Client: The target is a nitrite reductase/ring-hydroxylating ferredoxin subunit from Bacillaceae: MAFCIGELSHIPAGKALITEINGTSIGIFFEDGEVYAVRNVCPHKLAPICEGAVCGTMLPSKPSQFEFGLEGKVLRCPWHGWEFSLETGEALFGISNRKVKTYPVEVKDGMIYVEMG

The starting antibody Fv, with heavy (HC) and light (LC) chains each numbered sequentially, is: VH: DVQLQESGPSLVKPSQTLSLTCSVTGDSIRRNIWSWIRKFPGNRLEYMGYVINPKTTVYNPSLKSRISITRDTSKNQYYLDLNSVTTEDTATYYCANLYGFYWGQGTLVTVSA VL: DIVLTQSPATLSVTPGNSVSLSCRASQSIHQYLHWYQQKSHESPRLLIKFATERESGIPSRFSGSGSGTDFTLSINSVETEDFGMYFCQQSNLPPHTFGGGTKLEIK

Consultant: Every structure here is a computed model, and every binding outcome a prediction drawn from it.

Client: Is binding preserved, improved, or reduced following HC R30H + LC Y32H?

Consultant: Greatly reduced, by prediction. In the starting design, HC R30 forms a salt bridge with target D32 and a backbone hydrogen bond with G33, while LC Y32 rests against target H10. The mutant has no reliable docking, and neither change can be blamed alone.

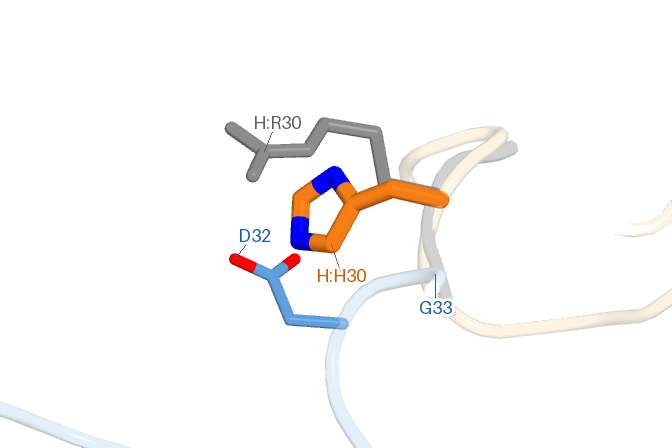
HC R30H overlaid on the earlier pose near target D32 and G33, with the old side chain gray, the new orange and target residues blue. Here and below, any dashes link polar atoms that lie close in one sampled model; the text follows the consensus of the predictions, so the two can differ.

Client: Does HC V58L improve binding, or is it a liability?

Consultant: Neither; it's predicted to be neutral. Valine touches target D109 and G110, and the longer leucine only D109. The starting design stays.

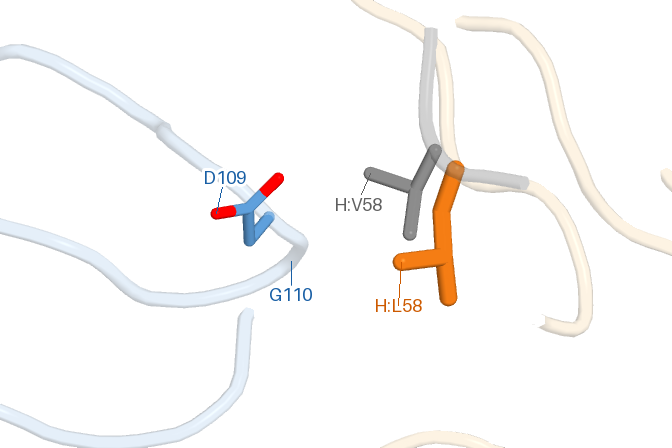
HC V58L beside target D109 and G110.

Client: How does LC H96K fare against the running best?

Consultant: It fares better in the model and becomes the running best. Histidine hydrogen-bonds to target E7; lysine makes a salt bridge there and adds a hydrogen bond to target S9. Its reach and positive charge probably suit this acidic, polar spot. HC Y99 also gains contact with target A13.

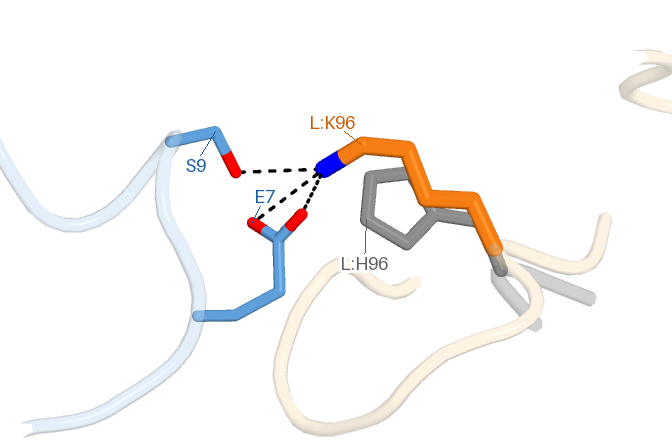
LC H96K with target E7 and S9.

Client: What happens to binding following LC Y32E + LC L93Y?

Consultant: Predicted binding falls sharply. LC Y32 lies against target H10 and LC L93 against target M111, but the mutant finds no convincing placement. Trading a ring for an acid may hurt, as may the extra bulk beside methionine.

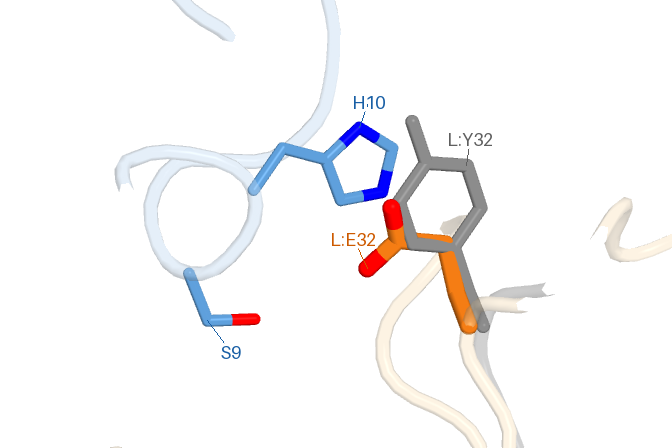
LC Y32E overlaid on the earlier pose near target S9 and H10.

Client: Is HC I52S + HC Y99L a help or a liability?

Consultant: A serious predicted liability, with no dependable pose. HC I52 covers target L8, F30 and V107, a hydrophobic patch that small, polar serine probably suits poorly. HC Y99 touches target S9 and A13 and hydrogen-bonds to the I11 backbone, which leucine's side chain cannot do.

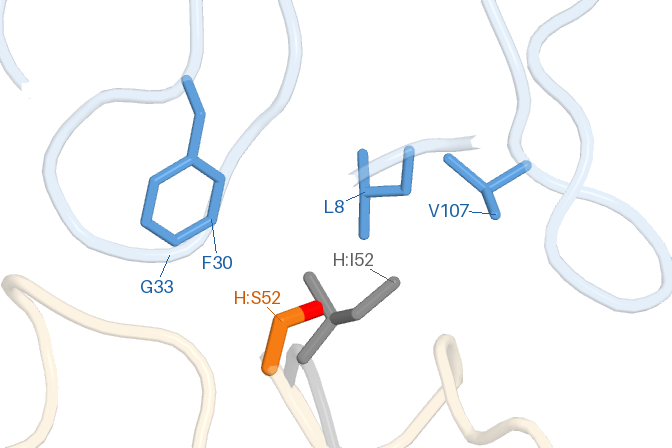
HC I52S overlaid on the earlier pose near target L8, F30, G33 and V107.

Client: How does the HC I52L + HC F101E mutant compare?

Consultant: It's predicted to fare better, and both changes carry forward. Leucine keeps target L8 and F30 and exchanges V107 for G33, staying hydrophobic with a different shape. HC F101 only grazes target A13, and glutamate makes no lasting contact. These contacts don't show which change helps.

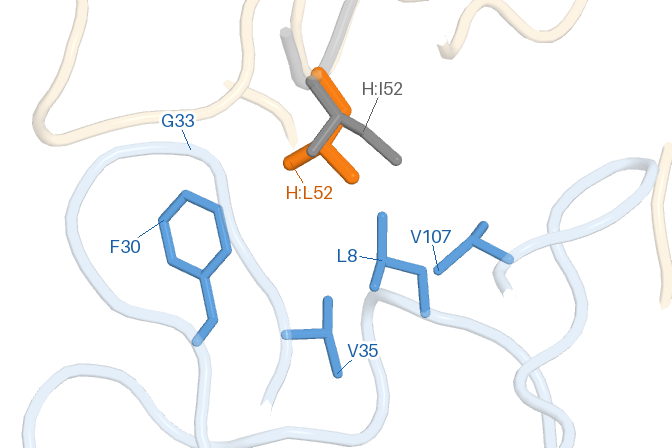
HC I52L among target L8, F30, G33, V35 and V107.

Client: Is binding preserved, improved, or reduced following HC R30K + HC L52N + LC F50L + LC K96N?

Consultant: Much reduced in the prediction, with no trustworthy complex. Asparagine puts a polar group at the hydrophobic patch under HC L52, and removes the charge LC K96 offers target E7. Either could matter. Lysine retains the charge HC R30 offers target D32, and LC F50 only brushes target S9 beforehand.

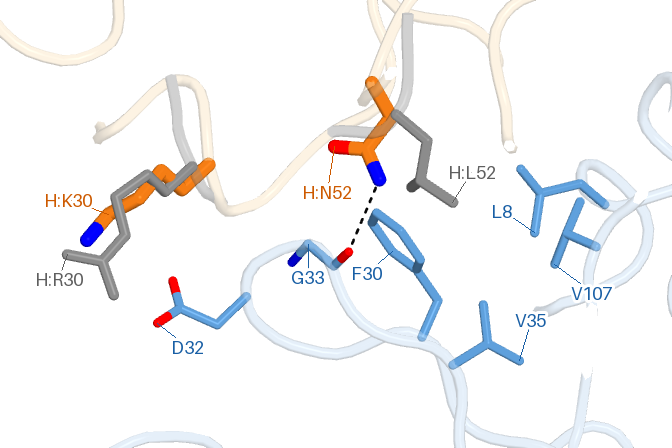
HC L52N and HC R30K near target L8, F30, D32, G33 and V107.

Client: Does HC Y50D + LC F50S help or hurt?

Consultant: Neither; the model rates it about level, and it isn't kept. HC Y50 hydrogen-bonds to target E7 and touches L8, whereas aspartate sets a negative charge near E7. LC S50 loses the faint contact with target S9, as LC K96 loses its hydrogen bond there. New contacts, including HC Y99 with target I11, may compensate.

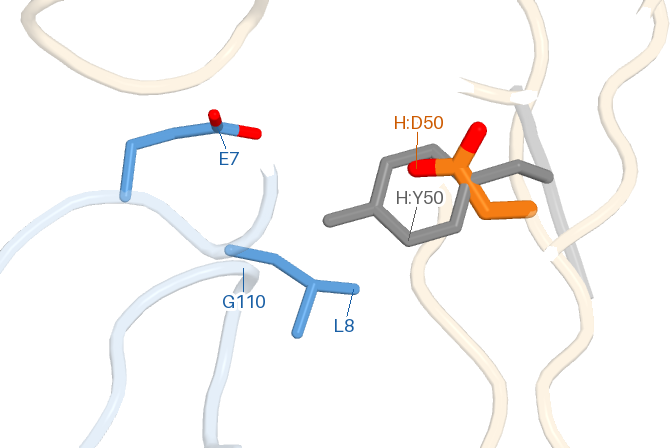
HC Y50D near target E7, L8 and G110.

Client: How does HC Y50H + HC V58S + HC Y99R + LC T52S fare?

Consultant: Better, by prediction, so all four enter the running best. HC H50 keeps target L8 but drops the E7 hydrogen bond, and HC S58 keeps target D109 but drops G110. HC R99 preserves the target S9 contact and I11 backbone bond while also reaching A13. LC position 52 has no stable contact either way.

Elsewhere, LC F50 and LC S91 gain contacts with target H10, HC L52 shifts from target L8 to V107, and LC L93 leaves target M111. No single change can take the credit.

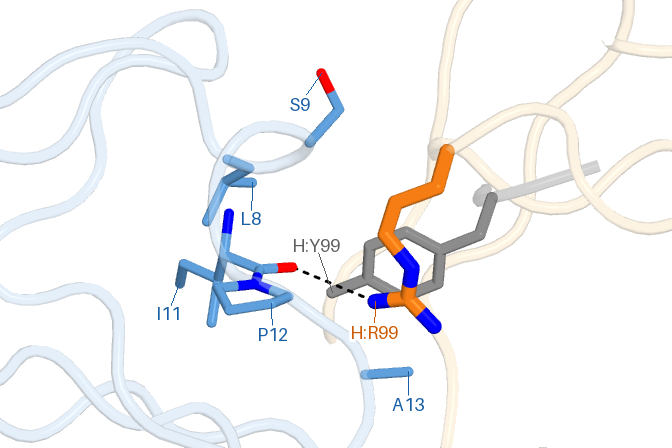
HC Y99R alongside target S9, I11, P12 and A13.

Client: What becomes of binding with HC L52W + LC F50L?

Consultant: It's predicted to drop steeply, leaving no credible docking. HC L52 fits against target F30, G33 and V107, where tryptophan may be too large. The LC change also removes a ring from beside target H10.

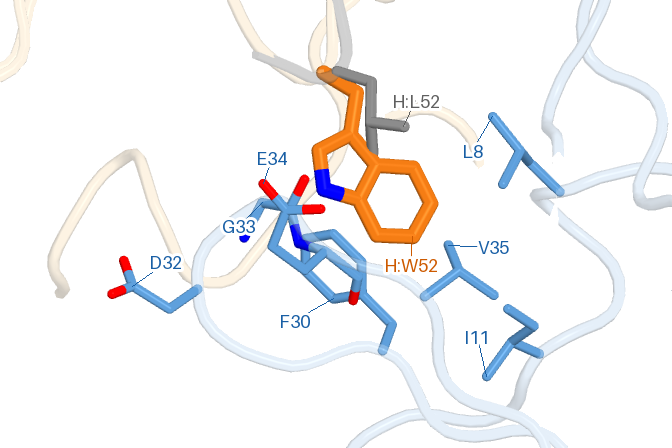
HC L52W overlaid on the earlier pose near target L8, F30, G33 and V35.

Client: Is HC R31V + HC L52Y an improvement or a liability?

Consultant: A large liability in the model. HC position 31 skims target F30 either way. Tyrosine keeps leucine's contacts and adds target L8, but HC R30 loses packing against target D32, HC H50 against L8, and HC T56 against V107. The bigger ring may push its neighbours away.

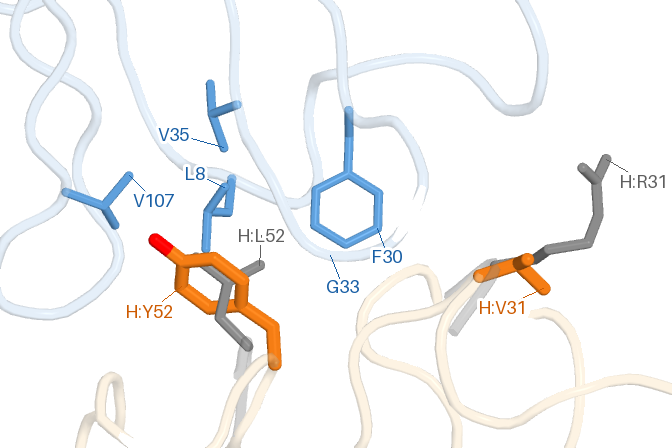
HC L52Y and HC R31V near target L8, F30, G33 and V107.

Client: How does HC N53H + LC P94F compare with the running best?

Consultant: It's predicted to fare far worse. HC N53 hydrogen-bonds to the backbone of target G33, while histidine merely grazes G33 and E34. LC P94 sits against target M111, but phenylalanine meets D109 instead. A new bond from HC S58 to the target G110 backbone apparently doesn't compensate.

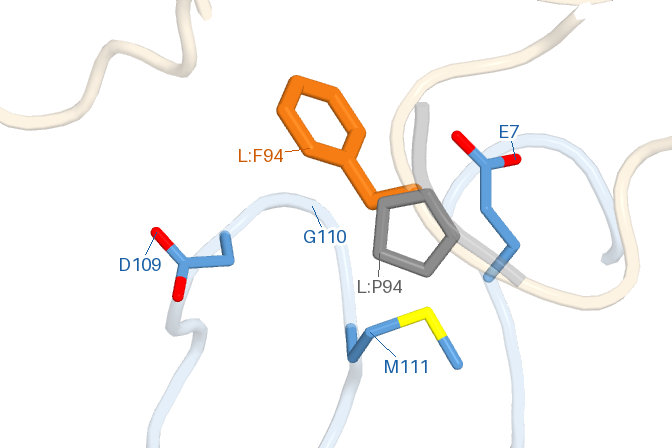
LC P94F near target E7, D109, G110 and M111.

Client: Is binding preserved, improved, or reduced following LC S91M + LC K96H?

Consultant: Heavily reduced, the model suggests, and the placement is uncertain. LC S91 hydrogen-bonds to target H10 through both backbone and side chain, and methionine lacks its hydroxyl. Restoring histidine also undoes the earlier beneficial change that pairs LC K96 with target E7 and S9.

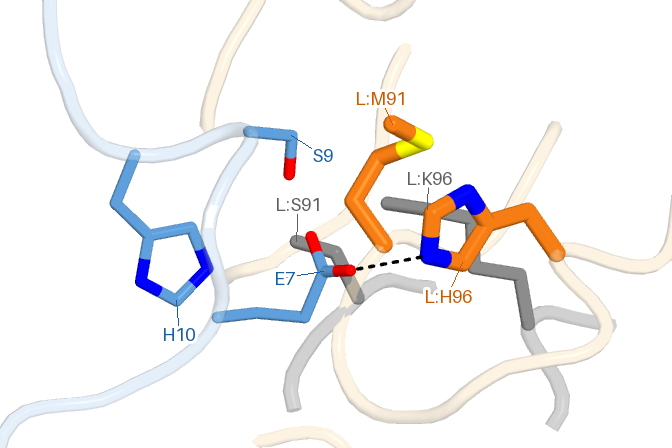
LC S91M and LC K96H near target E7, S9 and H10.

Client: Does HC S58R improve binding, or is it a liability?

Consultant: It's a major predicted liability. Arginine keeps serine's contact with target D109 and even adds a salt bridge, but HC L52 loses target V107. The long side chain may disturb nearby packing, though the contacts don't fully explain so large a drop.

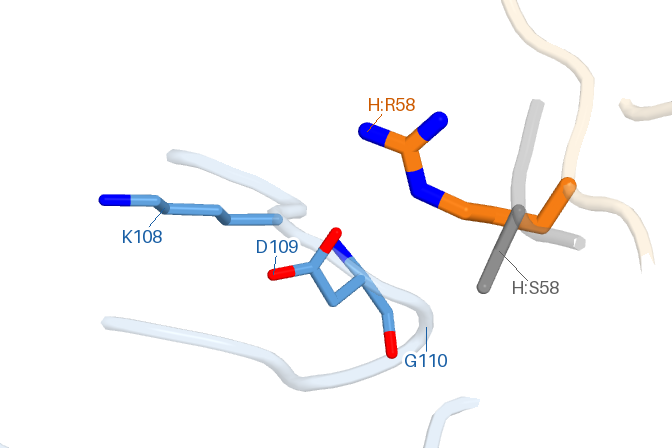
HC S58R beside target K108, D109 and G110.

Client: How does the HC I33F mutant fare?

Consultant: Far worse in the prediction, without a reliable pose. Isoleucine nestles against target L8 and F30. Phenylalanine is also hydrophobic, so its size and shape are the likely problem.

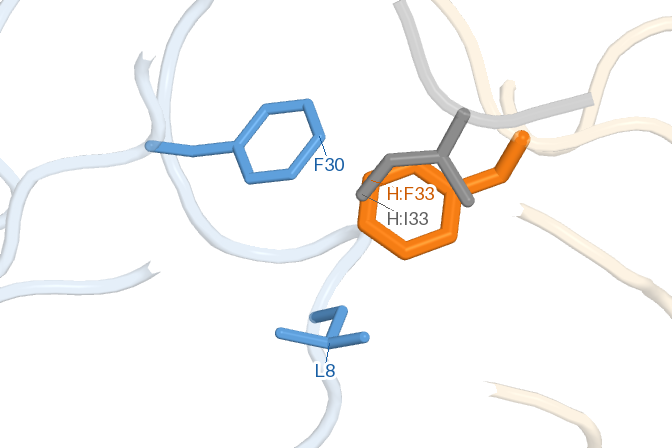
HC I33F overlaid on the earlier pose near target L8 and F30.

Client: What happens to binding following HC R30Q?

Consultant: It's preserved in the model, and the running best stays. Glutamine gives up arginine's packing and salt bridge with target D32, while a backbone hydrogen bond to G33 returns. That salt bridge seems dispensable.

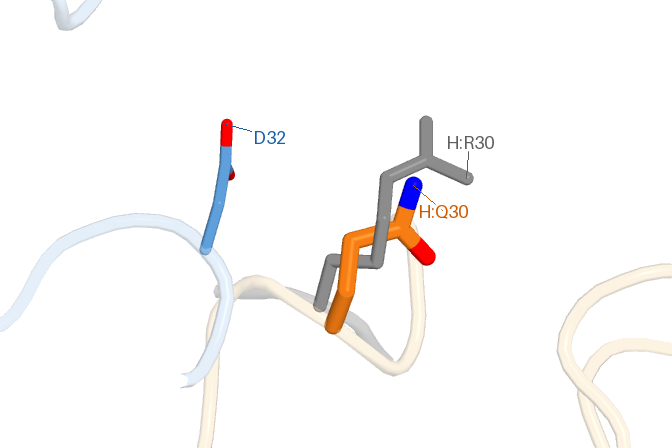
HC R30Q beside target D32.

Client: Does HC S58V + HC R99Y help or hurt?

Consultant: It hurts predicted binding greatly, with no convincing docking. HC S58 touches target D109, and HC R99 lies along target S9 and A13 and bonds to the I11 backbone. Both replacements make similar contacts in earlier designs, so their effect probably depends on the surrounding changes.

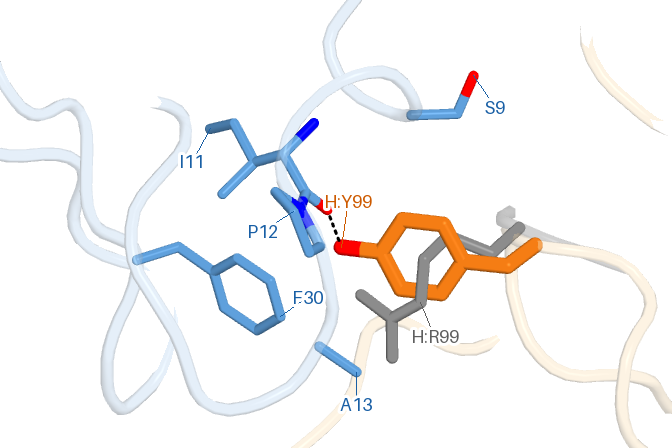
HC R99Y near target S9, I11, P12 and A13.

Client: Which design is best overall?

Consultant: The one with HC Y50H + HC I52L + HC V58S + HC Y99R + HC F101E + LC T52S + LC H96K. It's predicted to bind far better than the start, with moderate confidence in the interface: VH: DVQLQESGPSLVKPSQTLSLTCSVTGDSIRRNIWSWIRKFPGNRLEYMGHVLNPKTTSYNPSLKSRISITRDTSKNQYYLDLNSVTTEDTATYYCANLRGEYWGQGTLVTVSA VL: DIVLTQSPATLSVTPGNSVSLSCRASQSIHQYLHWYQQKSHESPRLLIKFASERESGIPSRFSGSGSGTDFTLSINSVETEDFGMYFCQQSNLPPKTFGGGTKLEIK

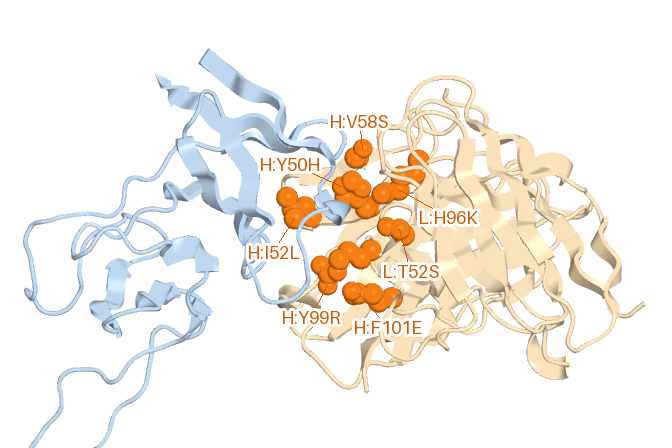
The final complex, with target pale blue, binder pale orange and side chains differing from the start as orange spheres.

Client: What does this target want from a binder?

Consultant: The predictions favor medium-sized aliphatic side chains on the target's L8, F30 and V107 patch, with isoleucine at HC 33 and leucine at HC 52. They also favor lysine at LC 96, pairing with target E7 and S9.

With evidence only from combined changes, they favor HC R99 and HC N53 bonding to the target backbone at I11 and G33, LC S91 and the rings of LC Y32 and LC F50 around target H10, and LC P94 against target M111.

Avoid an aromatic at HC 33, arginine at HC 58, and probably aromatic or polar residues at HC 52. In these models, salt bridges alone are a poor guide: the one to target D32 is expendable, and one to D109 comes with much weaker predicted binding.